# Shaping a nanobody against a PucR helix-turn-helix protein

An arginine projected from one of the target's helices, a turn away from a glutamate and an aspartate. Nearby lay a leucine-rich patch and a flexible-looking tail. The target was a Streptomyces protein containing a PucR C-terminal helix-turn-helix domain.

Target sequence: MATQPLLLQSEPARSAPADRSAPVRPLLPGFVALAACAGPVAPTRSWAVLGVQAMGYTDHALTRVIGRFCGRGTMVRLNGGRGHVLAPAGDRQQALRLAHRMRTEFGDAVWISVTWRPYAELAGGVREAEDVLRVVCALGRQPGVHQLDDVAVELAVASNLEVSRRLAALIEPVVKRPELLRTLEALIAADGNRARAAADLIIHRSTIDYRLGRIEALTGHSPVRVRGLQTLCTALAAHALTRPRSASPSEA

Starting nanobody: QVQLVESGGGSVQAGGSLRLSCAASGTNGIIFGMGWFRQAPGKEREGVAALALRSGDTYYADSVKGRFTVSLDNAKNTVYLQMNSLKPEDTALYYCAAARENTDDWLKPENYDYWGQGTQVTVSA

Co-folded model of the target and the binder:
Amino acid sequence: MATQPLLLQSEPARSAPADRSAPVRPLLPGFVALAACAGPVAPTRSWAVLGVQAMGYTDHALTRVIGRFCGRGTMVRLNGGRGHVLAPAGDRQQALRLAHRMRTEFGDAVWISVTWRPYAELAGGVREAEDVLRVVCALGRQPGVHQLDDVAVELAVASNLEVSRRLAALIEPVVKRPELLRTLEALIAADGNRARAAADLIIHRSTIDYRLGRIEALTGHSPVRVRGLQTLCTALAAHALTRPRSASPSEA
Amino acid sequence: QVQLVESGGGSVQAGGSLRLSCAASGTNGIIFGMGWFRQAPGKEREGVAALALRSGDTYYADSVKGRFTVSLDNAKNTVYLQMNSLKPEDTALYYCAAARENTDDWLKPENYDYWGQGTQVTVSA
Repeated sequence: MATQPLLLQSEPARSAPADRSAPVRPLLPGFVALAACAGPVAPTRSWAVLGVQAMGYTDHALTRVIGRFCGRGTMVRLNGGRGHVLAPAGDRQQALRLAHRMRTEFGDAVWISVTWRPYAELAGGVREAEDVLRVVCALGRQPGVHQLDDVAVELAVASNLEVSRRLAALIEPVVKRPELLRTLEALIAADGNRARAAADLIIHRSTIDYRLGRIEALTGHSPVRVRGLQTLCTALAAHALTRPRSASPSEA
Repeated sequence: QVQLVESGGGSVQAGGSLRLSCAASGTNGIIFGMGWFRQAPGKEREGVAALALRSGDTYYADSVKGRFTVSLDNAKNTVYLQMNSLKPEDTALYYCAAARENTDDWLKPENYDYWGQGTQVTVSA
């Protein structure tokens, strides 16, 4: 039980330095330093906060990979191939570079969320990174690096259960009709451009117009108006949240 | 950070009814489901009833189907367990739980991240 006033004043991330390990941070229980990243910690005013979900990795394997490239002061909390990484980072770009380095080391096996926060806000950073990761995974997004801005609309909807459930119900008739669902998805991918969506689907313009009319009739929202398409796109996201990511129509 | 507070437990004679409440507070986090679990002395915690919040689907253990009903009051962020036709074997400590992930098995305790402290239900013969 040794506390140094200098650590509280000049190295605020360390409360009671041990001779061989970084002190456990009192605000974030369960985080441990990696042996490969142990040692004196630079000023830790700001941190990269990462959420991590790795497919096919044990916690041991995940820890080993992180240890190959982590910086001093890196701390982890992992369970079942999932968890969080905290690493000192002087600015947001450093945090993003760490997340992209982790993506490179794991390839297509990992979903990563990243934010950058001062020490006083680490708990909030972990919450943000976790929420982003949960929404990204629930939406079936591809492995890679994700930030709040990538899912801001979807996260806002997910944060309101009543709205989310109403939007999921609104789009259900379209989701049950594969040709309509594919048409809506193609229109969204084409940024609302009907001609491009029809070309991508290899269908005539009259066919896409017919299907878009069916979508409007079933949902009450026009996919050819900006407000309507916005509602339908958001509803698809809300619907994706209603089932596990691995579910498919053939398995129902 | 998520705080779950159960209430409504107590003692009742067999055949009676109780309604348990679970109020969720203290978080802006994303929750996918809420469930009720119970643990009798010397037994493992078991799933009783659950609500998949995103779909509205409900799930029940075979031992309580037709007698228990789980429901949600969105305005109060409160999940209820209505327990009718209670039997002495329903005696247990009842827990509310919340899940931050979707699952295909809502009655497994391993799929839940946040837990209340529990409320006792005692059913006399």

The structures and outcomes here are unverified predictions from a computer model. Residues are numbered sequentially along each chain, without an antibody numbering scheme. A script chose the mutations, and each candidate was compared with the template, the best design up to that point.

## 1. I30->L/E101->D/E110->I

With I30->L/E101->D/E110->I in place, the nanobody was predicted to outbind the starting design. In CDR1, L30 still packed against the target's D131, L155 and A158, gave up S159 and added a backbone hydrogen bond to D131. In CDR3, the shorter D101 kept the salt bridge to the target's R134 and traded R82 for R245. Position 110 made no lasting contact either way. No mutation could be credited alone, and all three entered the template.

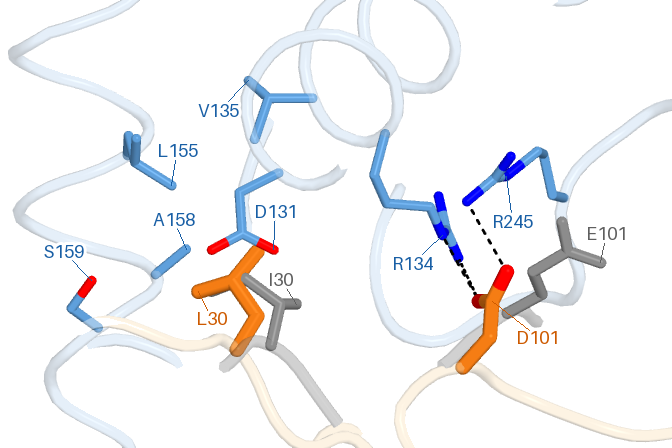
I30->L and E101->D near the target's D131, R134, L155 and R245, with old side chains gray, new ones orange and target residues blue. The close-ups each come from a single predicted structure, whose polar contacts are dashed; only those that persist from model to model count as bonds in the text.

## 2. L30->T/R100->Q/D101->N

The L30->T/R100->Q/D101->N variant showed sharply reduced predicted binding, and the model could not place it reliably. In the template, the binder's R100 paired with the target's D131, and D101 with R134 and R245. Neutral amides cannot form those salt bridges, and threonine offers less hydrophobic surface than leucine. Any of these losses may have mattered.

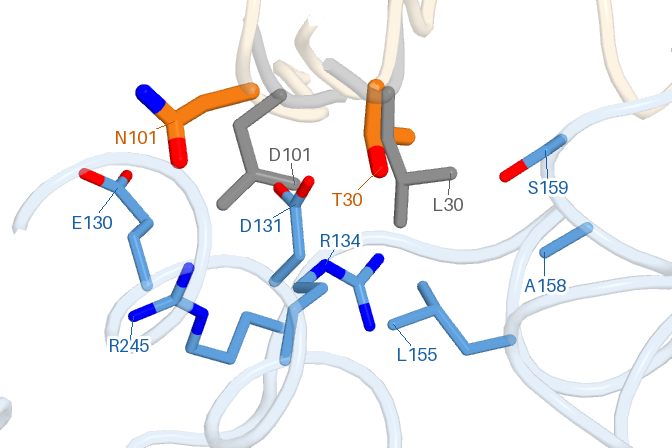
L30->T and D101->N laid onto the template's pose, near the target's D131, R134 and R245.

## 3. L30->V/F32->Y/R54->Y

Making L30->V/F32->Y/R54->Y left the template far ahead in predicted binding. The binder's F32 had rested on the target's R134 and L241, while R54 in CDR2 lay across L161, L241 and T242 and hydrogen-bonded to the A158 backbone. Valine also shortened the side chain at 30. With no dependable pose, the cause stayed unclear.

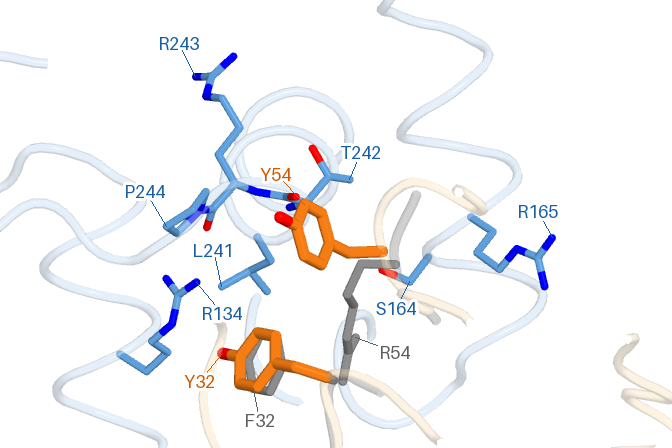
R54->Y and F32->Y laid onto the template's pose, near the target's R134, L241 and T242.

## 4. I31->M/D101->Q/D104->F

With I31->M/D101->Q/D104->F, modelled binding fell far below the template's, and no convincing complex emerged. The binder's I31 had only grazed the target's L161, and D104 had no consistent partner. Removing the charge that faced the target's R134 and R245 was a plausible cause, though it was not isolated.

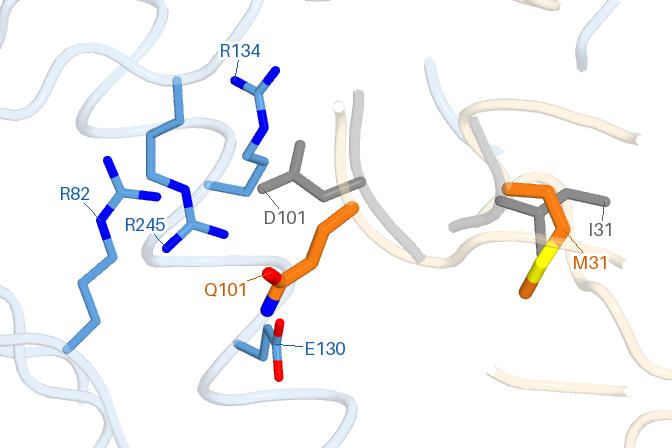
D101->Q and I31->M laid onto the template's pose, near the target's R82, R134 and R245.

## 5. S55->F/G56->Q/D104->I

The S55->F/G56->Q/D104->I variant was predicted to bind much more weakly and had no settled pose. The small CDR2 residues S55 and G56 had brushed the target's T242 and R165. Larger side chains may have crowded the interface or bent the loop, though the isoleucine at 104 could also have contributed.

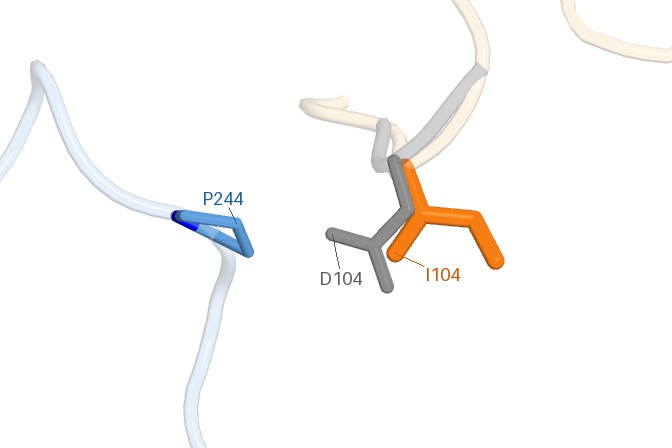
D104->I laid onto the template's pose, beside the target's P244.

## 6. T103->Y

T103->Y was expected to roughly match the template as a binder. Neither threonine nor tyrosine at this CDR3 position held on to the target, so the ring added no interface. The template stayed unchanged.

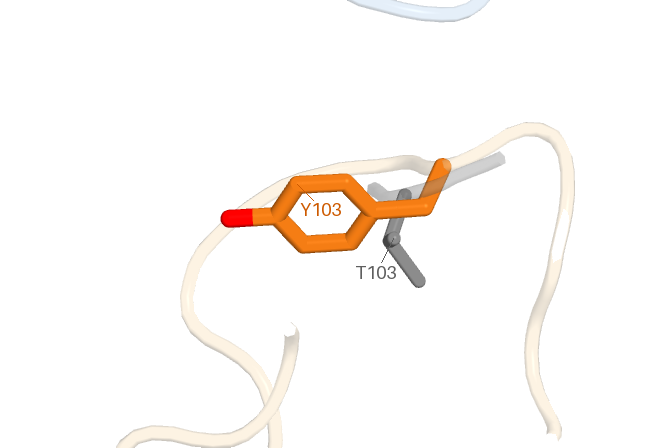
T103->Y, with no target residue close enough to be drawn.

## 7. R54->P/S55->K/D101->T

With R54->P/S55->K/D101->T, the nanobody was predicted to underperform the template badly, and its placement was uncertain. Proline could not reproduce R54's reach to the target's A158 backbone, and threonine lacked D101's charge. Lysine at 55 also brought positive charge to a site bordered by the target's R165. Their effects could not be separated.

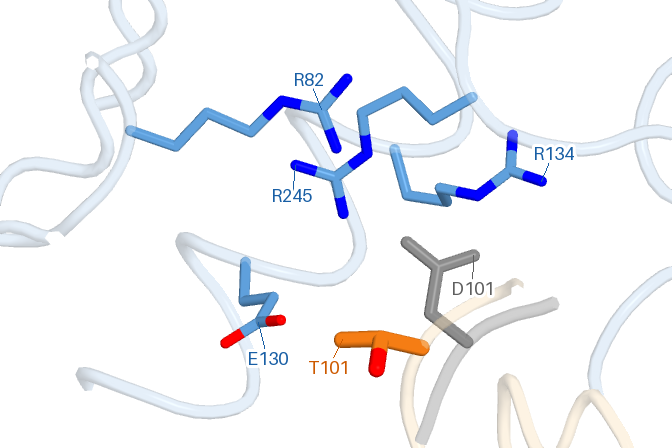
D101->T laid onto the template's pose, near the target's R82, R134 and R245.

## 8. R54->Y

The R54->Y variant showed improved binding in the prediction. Tyrosine kept the hydrogen bond to the target's A158 backbone and the packing on L161, L241 and T242, and added packing on A158 and S164. A broad ring with a polar tip probably suited this largely hydrophobic patch better than a charged chain. The pose shifted, moving the binder's F32 from the target's R134 to A138.

Y54 joined the template. In hindsight, the collapse of candidate 3 probably involved its CDR1 mutations.

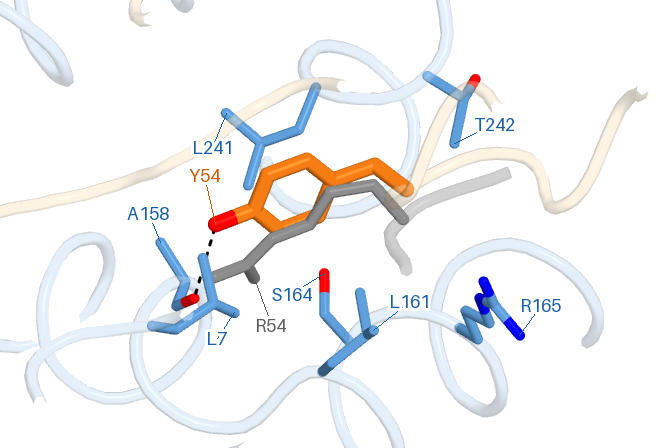
R54->Y among the target's A158, L161, S164, L241 and T242.

## 9. T103->Y

On the updated template, T103->Y left predicted binding about level. Threonine had skimmed the target's P244, whereas tyrosine hydrogen-bonded to R82 and packed on S248 and P249. As the pose shifted, the binder's N102 gained a backbone hydrogen bond with the target's R245, but R100 lost a salt bridge to the target's E130. Gains and losses may have cancelled, and the mutation was not kept.

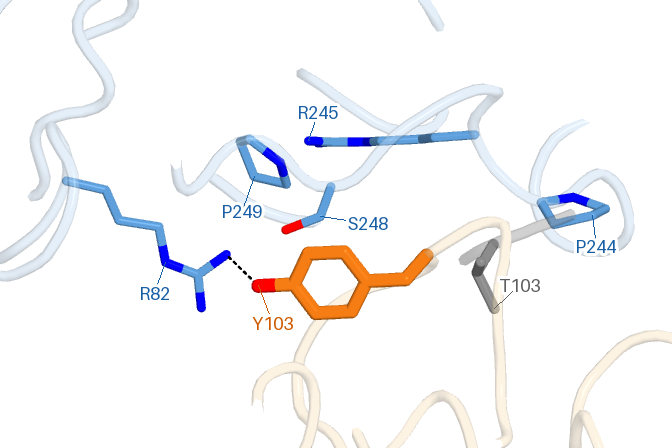
T103->Y near the target's R82, S248 and P249.

## 10. N28->G/T103->Y/D104->Y

With N28->G/T103->Y/D104->Y, the nanobody surpassed the template in modelled binding. Glycine at 28 gave up a hydrogen bond to the target's S10 and most contact with R127. Y103 hydrogen-bonded to the target's R82 and lay along S246 to S248. D104 had simply rested on the target's P244, but Y104 hydrogen-bonded to that backbone and packed along P244 to S246.

In the shifted pose, the backbones of the binder's N102 and Y104 also bonded to this tail, suggesting that CDR3 gripped it more fully. Since Y103 alone had been neutral, the gain apparently needed G28, Y104 or both. All three were carried forward.

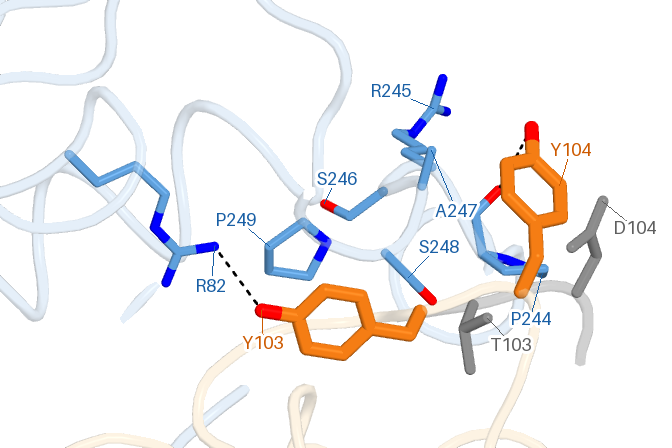
T103->Y and D104->Y beside the target's R82 and P244 to P249.

## 11. Y54->L

The Y54->L variant showed a large drop in predicted binding. Leucine still touched the target's L241 and T242, but lost A158, L161 and S164, along with the hydrogen bond. The binder's D101 also lost a salt bridge to the target's R82, and new contacts from L30 and R100 did not compensate. Hydrophobicity alone seemed insufficient at 54.

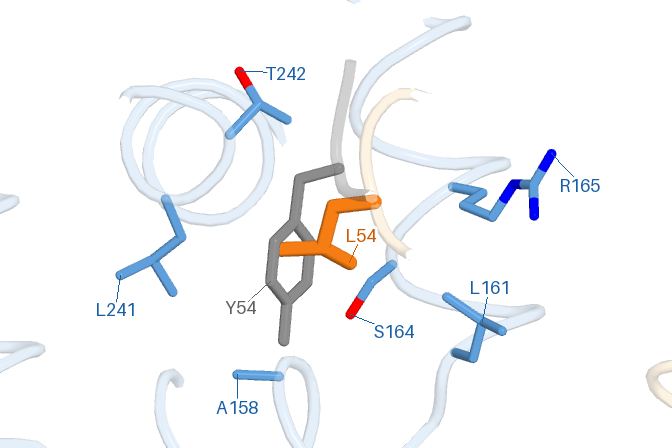
Y54->L among the target's A158, L161, L241 and T242.

## 12. Y54->H/R100->H/D105->S

After Y54->H/R100->H/D105->S, the template remained much the better predicted binder. H54 kept the hydrogen bond to the target's A158 but packed only on L161 and L241. H100, shorter and mostly neutral, lost the salt bridge to the target's E130, while position 105 stayed peripheral. The binder's D101 and Y104 also lost hydrogen bonds to the target's S246, so the losses spanned both CDR2 and CDR3.

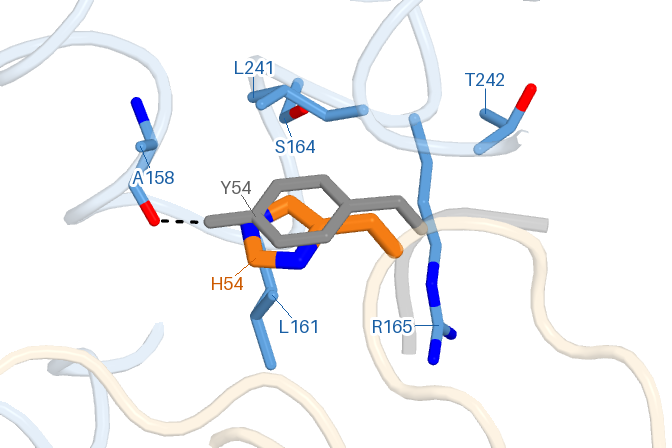
Y54->H near the target's A158, L161 and L241.

## 13. Y54->H

With only Y54->H, the nanobody was expected to bind less well than the template. Histidine retained most of the packing but hydrogen-bonded to the target's S164 instead of the A158 backbone. The smaller ring may have filled the patch less well. This milder decline suggested that the CDR3 mutations had added to the losses in candidate 12.

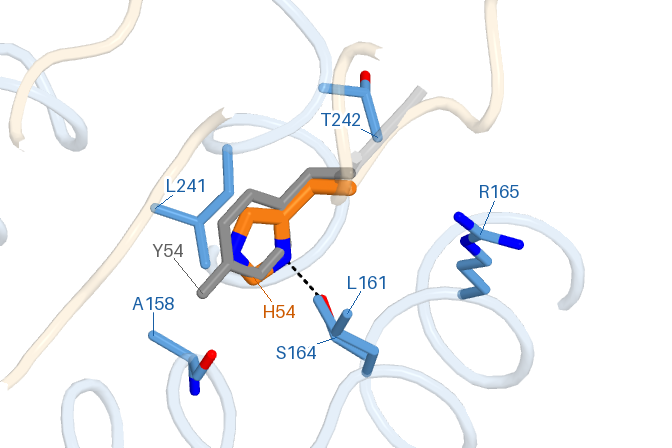
Y54->H among the target's A158, L161, S164 and T242.

## 14. Y54->S

The Y54->S variant bound far more weakly in the model, which found no trustworthy pose. Serine has a hydroxyl but probably lacked the length and surface to bridge the target's A158, L161 and L241 as tyrosine had.

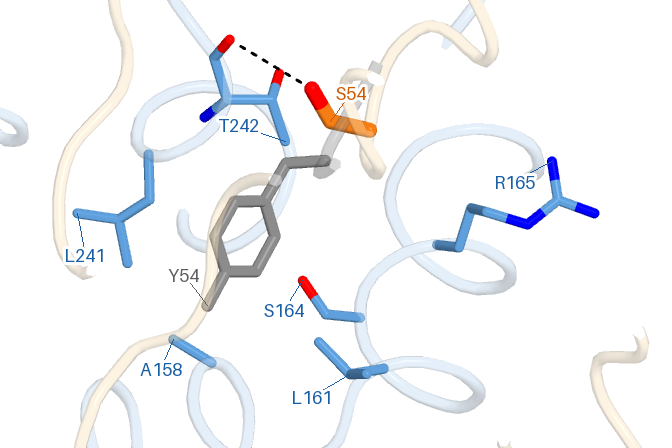
Y54->S laid onto the template's pose, near the target's A158, L161 and L241.

## 15. A52->I/G56->N/Y103->D

A52->I/G56->N/Y103->D put predicted binding well behind the template's by a wide margin, with no reliable complex. The binder's A52 and G56 had sat at the edge of the target's R165, where extra bulk might not fit. Aspartate at 103 removed the ring lying along the target's tail. Which mutation mattered most was unresolved.

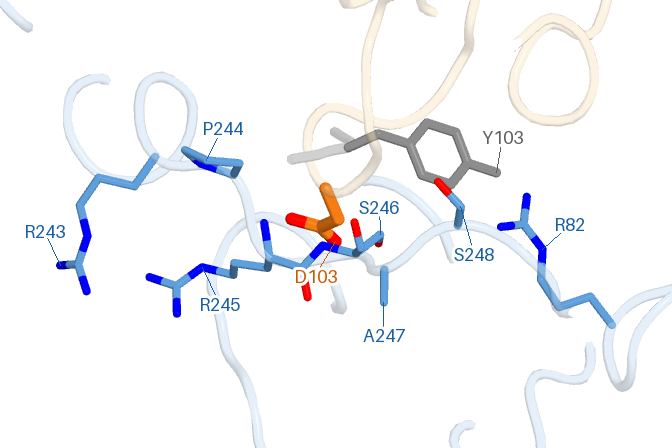
Y103->D laid onto the template's pose, near the target's R82 and S246 to S248.

## 16. G29->E

With G29->E in CDR1, the nanobody was predicted to fall far short of the template. Glycine had hardly reached the target's D131, while glutamate formed a salt bridge with R127. The pose shifted: the binder's R100 gained a salt bridge to D131, and Y104 lost its backbone hydrogen bond with the target's S246. These contacts did not explain so large a drop, though the loop may have needed glycine's flexibility.

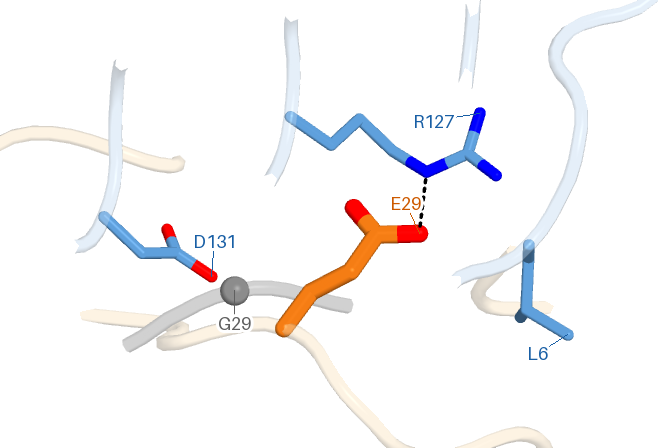
G29->E near the target's L6, R127 and D131.

## What the target wants

The best design was candidate 10, carrying N28->G/I30->L/R54->Y/E101->D/T103->Y/D104->Y/E110->I. It was predicted to bind far better than the starting nanobody, with a confidently modelled interface.

Final nanobody: QVQLVESGGGSVQAGGSLRLSCAASGTGGLIFGMGWFRQAPGKEREGVAALALYSGDTYYADSVKGRFTVSLDNAKNTVYLQMNSLKPEDTALYYCAAARDNYYDWLKPINYDYWGQGTQVTVSA

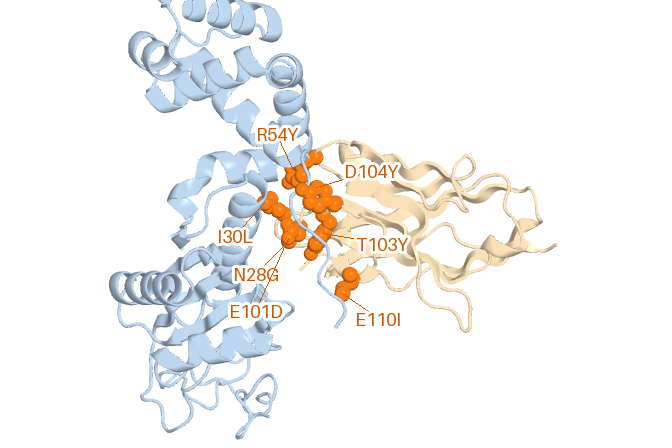
The final complex, with the target pale blue, the binder pale orange and side chains that differ from the start as orange spheres.

The predictions favored tyrosine at binder position 54, covering the target's L161, L241 and T242 while hydrogen-bonding to the A158 backbone. Arginine and histidine served less well, and leucine and serine poorly. Hydrophobic L30, F32 and L53 covered the neighboring helices.

In CDR3, the favored design matched charges, with R100 facing the target's E130 and D101 facing R82 and R134. N102, Y103 and Y104 held the target's tail through hydrogen bonds and packing, joined by I110 and N111.

The predictions argued against smaller side chains at 54 and glutamate at 29. Removing the charge at 100 or 101, or adding bulk at 52, 55 or 56, also looked risky, although those mutations were only tried in combinations.